User: The target is pectate lyase from Chitinophaga sp. CF418.

Target sequence: MGDGSQAEDQKPIFRLENGAVLKNVKIGAPGCDGVHVYGNATLENVQWPDVGEDAMTLKSKGTVTLTNCVAQKAYDKILQINADGTIILNNFKATTFGKVLRTNGSGQYAVTVTINGGTFSGGTNIVCTESVNLRVRYRNITTSSVTKLWEVPNSSQVSTY

Starting minibinder: QAEENYELLKTGIENFRQQDQESFEIKYPASMQIDLERLQKEFPELKITLEKKKNSQTLTVSK

The predicted pose of the binder on its target:
Amino acid sequence: MGDGSQAEDQKPIFRLENGAVLKNVKIGAPGCDGVHVYGNATLENVQWPDVGEDAMTLKSKGTVTLTNCVAQKAYDKILQINADGTIILNNFKATTFGKVLRTNGSGQYAVTVTINGGTFSGGTNIVCTESVNLRVRYRNITTSSVTKLWEVPNSSQVSTY
Amino acid sequence: QAEENYELLKTGIENFRQQDQESFEIKYPASMQIDLERLQKEFPELKITLEKKKNSQTLTVSK
């Protein structure tokens, strides 16, 4: 996956940009940065059986929709957010994780997170952010053994719909 | 641009080749330069097709 150059330390398996759609793939190479997204993208039936560091990183402002995706064994985080955006999770399954969604701690990113169905078991947080500009809305989730679902500055940032 | 796109697609297809899945697809903007012939030559055992439309193109890879 990498060749030892400084650029290859951050190589993704897939780079999605400008509305790209990735469907029906299992990403089985821990130690790479998984999927990098620039702008808008759709991931459908994508599986990360052993995430490692990051399954997906939002690199520039956009709307990313993940439908019927599964992520397991995320040492730190599954979805890394490094830009403003909208993240939509439809029927998302996460097991054995640190954080499902984490914003970069260097910014007050304006992010809307919609969770429309999901199963979250064995982790620390579903959302972890220092941004007061992030909003979560969720419905139809099942959780077990998650230490604190929403690690956010103000509880008003999270609501059901 | 064309070379960077080729290297990125090669990495994704190499990942797919190691999995037990039969096919995957990825849809890109029509403006993305995709060298289908070079990809097919690199992976002669796979069926790689590219369907082009006005605003998009879809790469399908199957075993």

All structures and binding effects here are computed, not measured.

In the binder, loop residue Asp20 forms a salt bridge with the target's Lys26, and strand residue Phe24 rests on its Phe14, Leu22 and Val25. Is binding impaired by Asp20 to Gly with Phe24 to Leu?

Advisor: Yes, severely, in the prediction. Gly20 makes no lasting contact, Leu24 misses the target's Leu22, and binder residues 25 and 26 lose contacts too. Either the missing charge or the missing ring could be responsible.

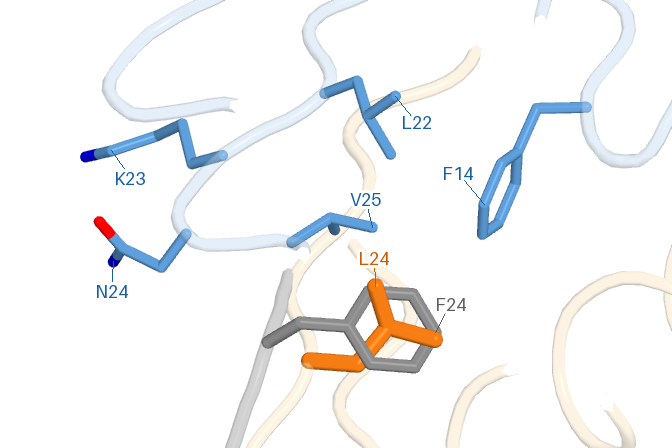
Phe24 to Leu near the target's Phe14, Leu22 and Val25, with the old side chain gray, the new one orange and target residues blue. The close-ups each come from a single predicted structure, whose polar contacts are dashed; the text goes by what most predictions agree on, which may be fewer bonds.

User: The binder's helical Asn15 touches the target's Ile13 and hydrogen-bonds to its backbone at Lys26 and Gly28; Gln19 lies against that lysine. Would Asn15 to His with Gln19 to Glu hurt the binder's grip?

Advisor: Yes, predicted binding is much weaker. Both retain their packing, but His15 makes neither hydrogen bond. A ring may fit poorly where the small amide did, though Glu19 could contribute.

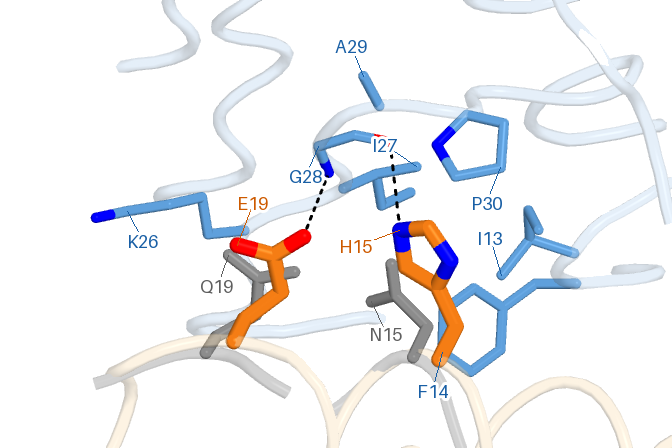
Asn15 to His and Gln19 to Glu near the target's Ile13, Lys26 and Gly28.

User: Consider Leu8 to Met, where the binder's helix leans on the target's Arg15. Does it raise, lower or preserve binding?

Advisor: It should preserve it. Met8 also reaches the target's Phe14, and two hydrogen bonds appear elsewhere, but another disappears, along with a salt bridge. The changes may cancel out, and the starting design stays.

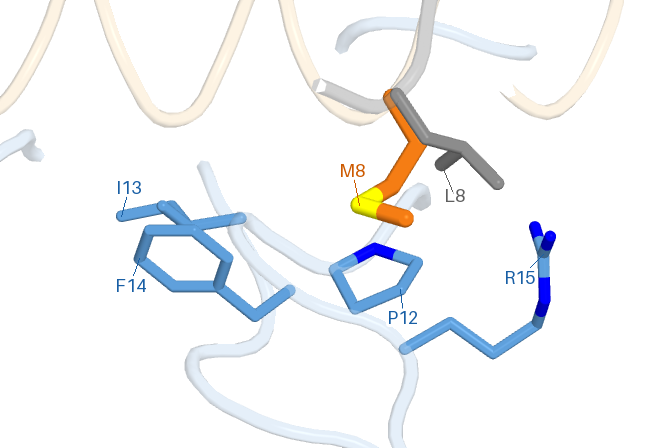
Leu8 to Met near the target's Phe14 and Arg15.

User: Next to the binder's Phe24, Glu25 meets the target's Lys23 through packing, a salt bridge and a backbone hydrogen bond. Is binding impaired by Phe24 to Tyr with Glu25 to Ala?

Advisor: Yes, it is predicted to weaken. Tyr24 loses the target's Leu22, and Ala25 keeps only the backbone bond. A hydroxyl may be unwelcome on this hydrophobic patch, but the two effects cannot be separated.

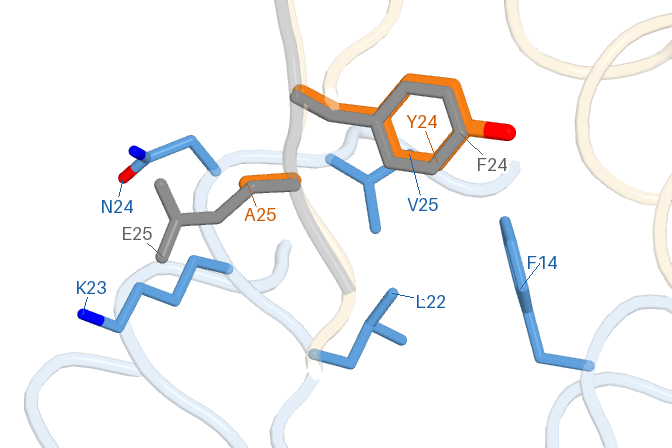
Phe24 to Tyr and Glu25 to Ala near the target's Phe14, Leu22, Lys23 and Val25.

User: Ile26, in the same binder strand, contacts the target's Leu16 and Leu22. Would Ile26 to Val hurt its grip?

Advisor: Yes, modelled binding drops. Val26 touches only Leu22, probably because it is one carbon too short to span both leucines.

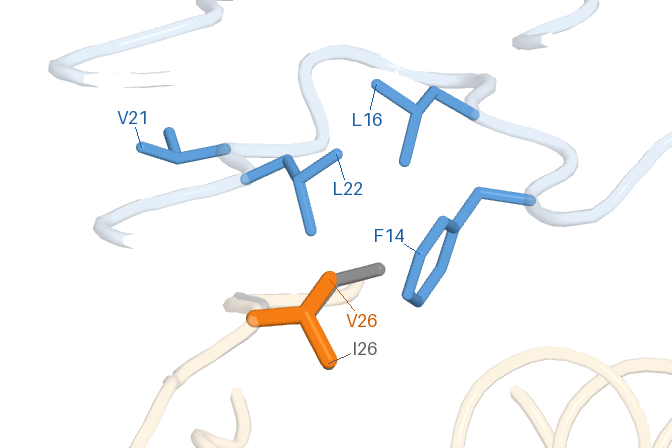
Ile26 to Val near the target's Leu16 and Leu22.

User: Consider Met32 to Tyr, at a binder loop position with no stable target contact. Does it raise, lower or preserve binding?

Advisor: It raises predicted binding, making this the best design so far. Tyr32 only grazes the target's Glu17, while the binder's Asn15 gains contact with the target's Ile27 and loses one backbone bond. These contacts do not clearly explain the gain.

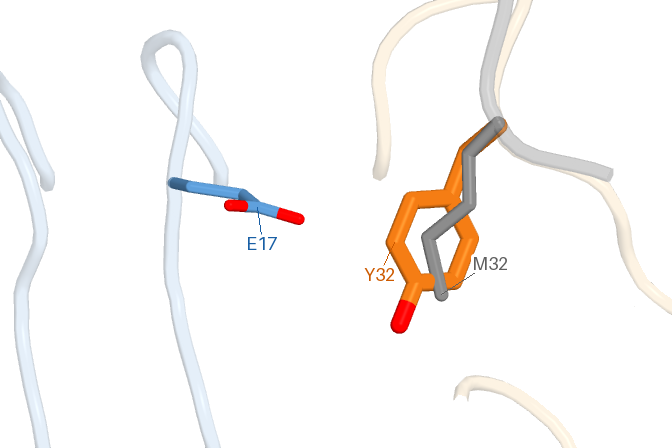
Met32 to Tyr near the target's Glu17.

User: With Tyr32 carried forward, is binding impaired by Phe24 to Ile, replacing the ring on the target's Phe14, Leu22 and Val25?

Advisor: Yes, the prediction is far worse, and the binder cannot be placed reliably. Hydrophobicity alone seems insufficient here; the patch probably needs phenylalanine's broad, flat shape.

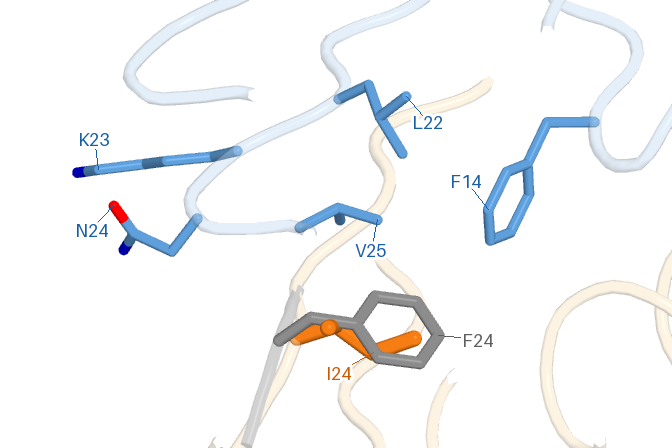
Phe24 to Ile near the target's Phe14, Leu22 and Val25.

User: The binder's helical Glu4 forms a salt bridge with the target's Arg15, as Asp20 does with its Lys26. Would Glu4 to Asp with Asp20 to Arg hurt the grip?

Advisor: Yes, computed binding falls sharply. Neither new residue holds a contact. Aspartate may be too short, and arginine brings positive charge toward a lysine, though their shares of the loss are unknown.

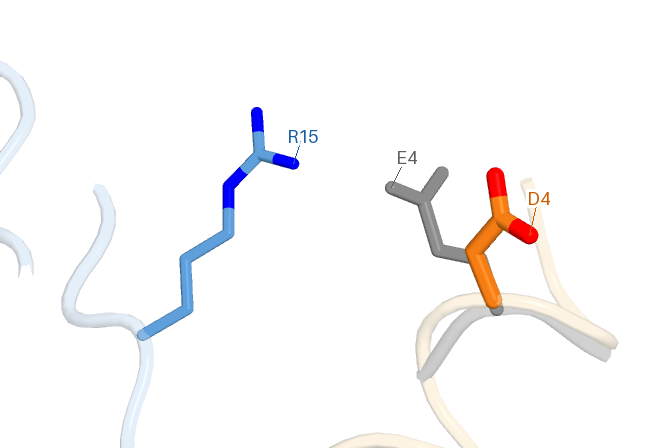
Glu4 to Asp near the target's Arg15.

User: Consider Glu25 to Tyr, replacing the binder's acidic partner for the target's Lys23. Does it raise, lower or preserve binding?

Advisor: It lowers predicted binding greatly. Tyr25 keeps the backbone bond and lies against the target's Val21 and Lys23, without a salt bridge. Contacts shift as far away as the binder's Asn15 and Pro29, so the bulky ring may disturb how the binder sits.

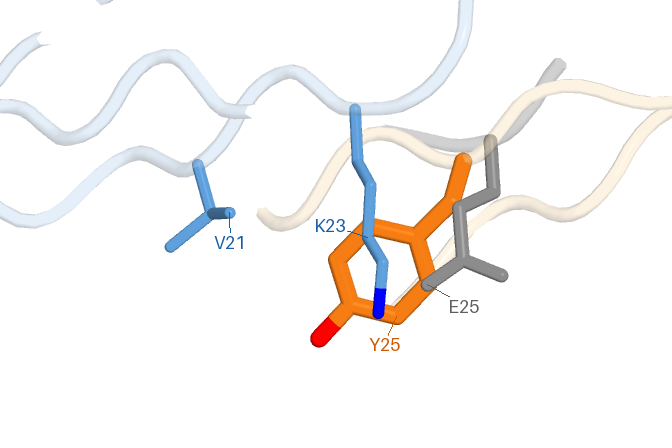
Glu25 to Tyr near the target's Val21 and Lys23.

User: The binder's loop residue Gln21 hydrogen-bonds to the target's backbone at Asn24 and Lys26 and touches its Val25 and Lys26. Pro29 rests on the target's Asn18. Is binding impaired by Gln21 to Glu with Pro29 to Asn?

Advisor: No, it is expected to hold, and the best design so far stays. Glu21 retains only its packing on Lys26, and Asn29 just brushes Asn18. The binder's Asn15 regains a backbone bond, which may compensate.

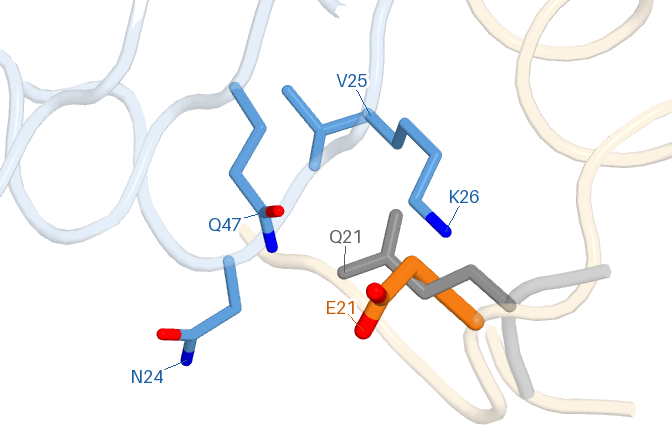
Gln21 to Glu near the target's Asn24, Val25 and Lys26.

User: The binder's Leu8 now touches the target's Pro12 and Arg15, and Gln21 still lies along its residues 24 to 26. Would Leu8 to Ile with Gln21 to Asn hurt the grip?

Advisor: No, predicted binding improves, and this becomes the best design so far. Ile8 adds the target's Phe14; Asn21 keeps the Asn24 backbone bond and Lys26 packing but gives up the rest. The binder's Asn15 also gains contact with the target's Gly28. The helix may sit more snugly, but neither mutation can be credited alone.

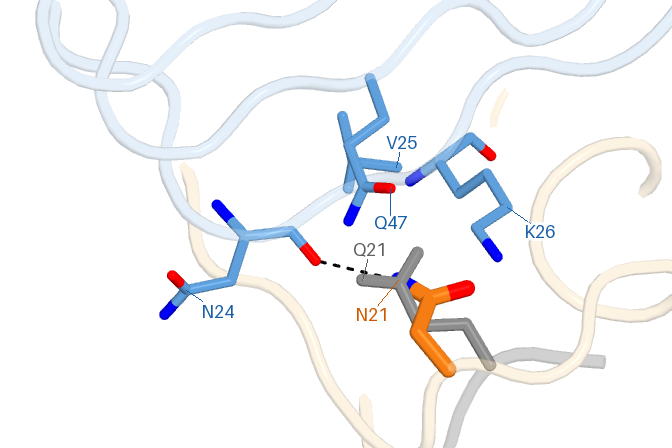
Gln21 to Asn near the target's Asn24, Val25 and Lys26.

User: Keeping Ile8, Asn21 and Tyr32, consider Asn5 to Ser, where the binder's helix skims the target's Arg15. Does it raise, lower or preserve binding?

Advisor: It preserves modelled binding and is not adopted. Ser5 has no persistent contact, suggesting the original one mattered little.

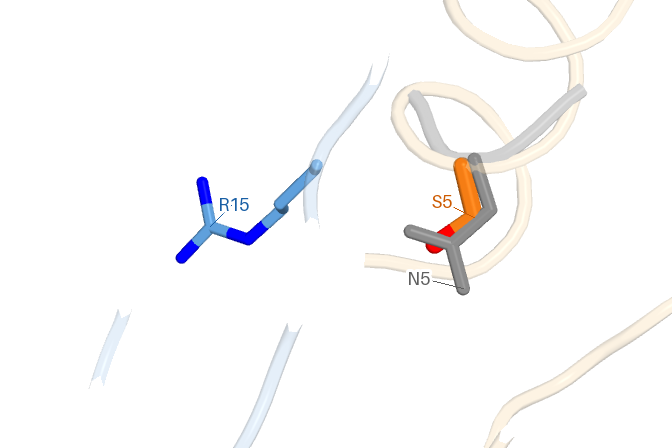
Asn5 to Ser near the target's Arg15.

User: The binder's Glu4 still pairs with the target's Arg15, and Phe24 now covers its Phe14 and Val25. Is binding impaired by Glu4 to Tyr with Phe24 to Tyr?

Advisor: Yes, the prediction is weaker. Tyr4 trades the salt bridge for packing and a hydrogen bond, Tyr24 keeps both contacts, and the binder's Ile8 and Asn15 each lose one. The lost charge pair or the hydroxyl at 24 could explain it; both Tyr24 variants fare worse, but neither isolates that mutation.

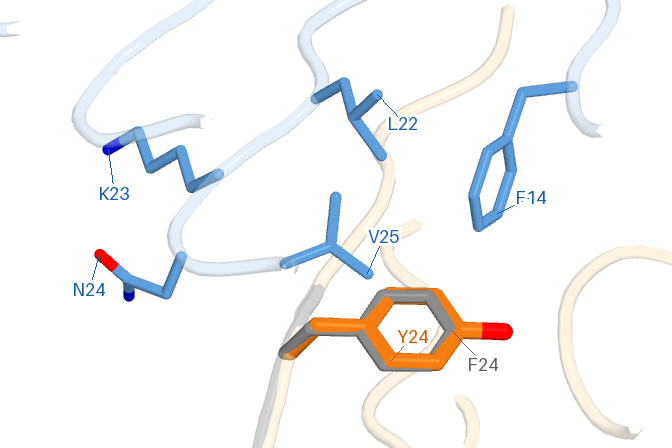
Phe24 to Tyr near the target's Phe14 and Val25.

User: The binder's Glu25 now has packing and a backbone bond with the target's Lys23, but no salt bridge. Pro29 lightly touches the target's Glu17 and Asn18. Would Glu25 to Asp with Pro29 to His hurt the grip?

Advisor: No, predicted binding holds steady. Asp25 keeps just the backbone bond, and His29 settles against Asn18. Both positions seem fairly tolerant, and the best design so far stands.

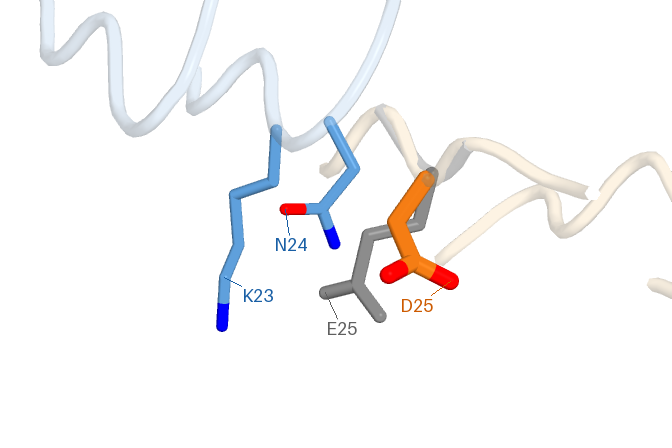
Glu25 to Asp near the target's Lys23 and Asn24.

User: Consider Glu25 to Leu, again facing the target's Lys23. Does it raise, lower or preserve binding?

Advisor: It should preserve it, so Glu25 stays. Leu25 maintains both the backbone bond and the packing, implying that negative charge is dispensable here.

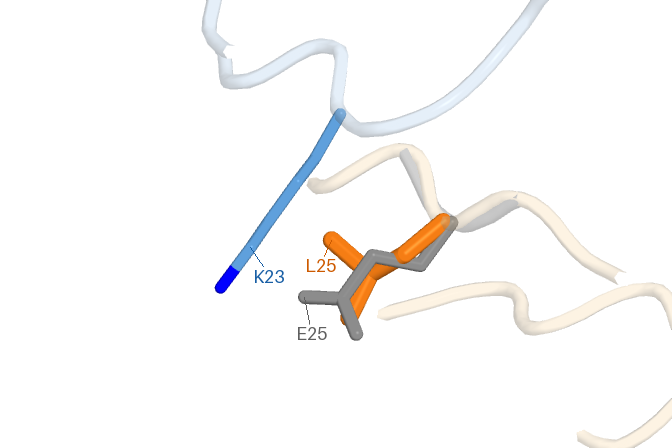
Glu25 to Leu near the target's Lys23.

User: Is binding impaired by Glu25 to Gln, beside that same lysine?

Advisor: No, computed binding is about the same, and Glu25 again stays. Gln25 makes only the backbone bond, which is probably this position's main contribution.

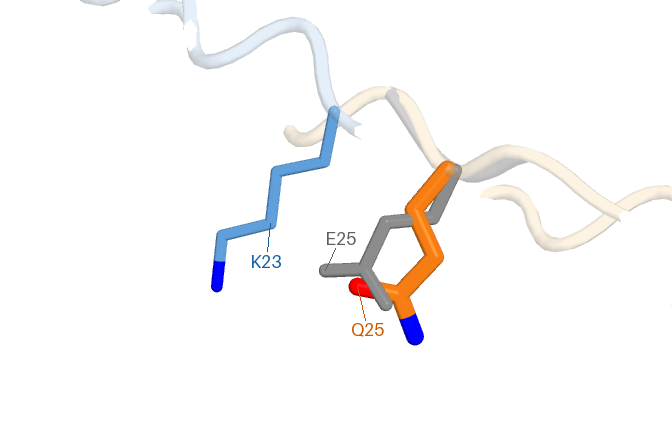
Glu25 to Gln near the target's Lys23.

User: The binder's Asn15 now touches the target's Ile13, Ile27 and Gly28 and hydrogen-bonds to its backbone at Gly28 and Pro30. The binder's Lys27 has packing and a backbone bond with the target's Val21. Would Asn15 to Val with Lys27 to Phe hurt the grip?

Advisor: Yes, predicted binding is much weaker. Val15 contacts the target's Ile13, Ile27 and Ala29, but its side chain cannot hydrogen-bond. Phe27 keeps the old contacts and adds the target's Lys23. As with His15, losing the amide is the likely cause, though the second mutation may share responsibility.

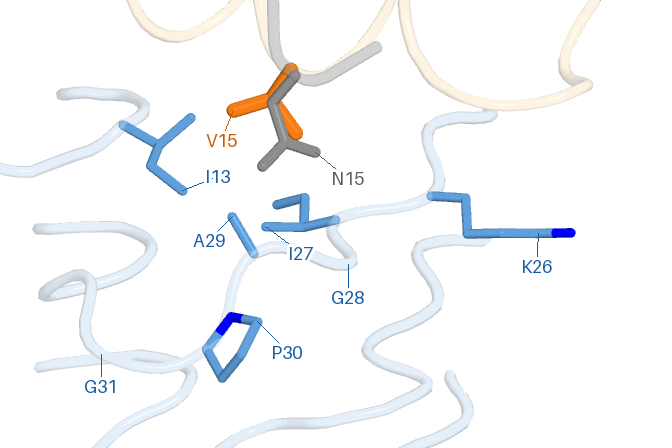
Asn15 to Val near the target's Ile13, Ile27, Gly28, Ala29 and Pro30.

User: Which design is best overall, and what does this target want?

Advisor: It combines Leu8 to Ile, Gln21 to Asn and Met32 to Tyr, with a confidently modelled interface and far better predicted binding than the start.

Final sequence: QAEENYEILKTGIENFRQQDNESFEIKYPASYQIDLERLQKEFPELKITLEKKKNSQTLTVSK

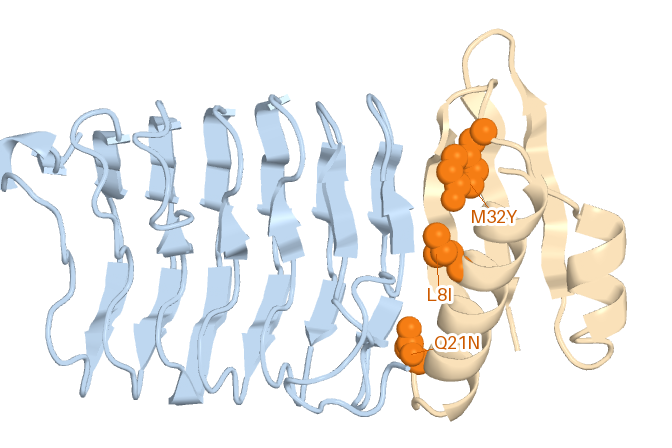
The final complex, with the target pale blue, the binder pale orange and the changed side chains as orange spheres.

The predictions favor a binder strand paired through backbone bonds at positions 25 and 27 with the target's Lys23 and Val21. That strand presents Phe24 to the target's Phe14 and Val25, and Ile26 to its Leu16 and Leu22. Tyr32, beside the target's Glu17, also helps.

On evidence from paired mutations, they favor the binder's Asn15 for bonding to the target's loop backbone, Glu4 and Asp20 opposite its Arg15 and Lys26, and Ile8 together with Asn21. Binder positions 5, 25 and 29 allow some variety.

The changes to avoid are replacing the binder's Phe24, shortening Ile26, putting a bulky tyrosine at 25 and, less certainly, giving up the Asn15 amide or either salt bridge.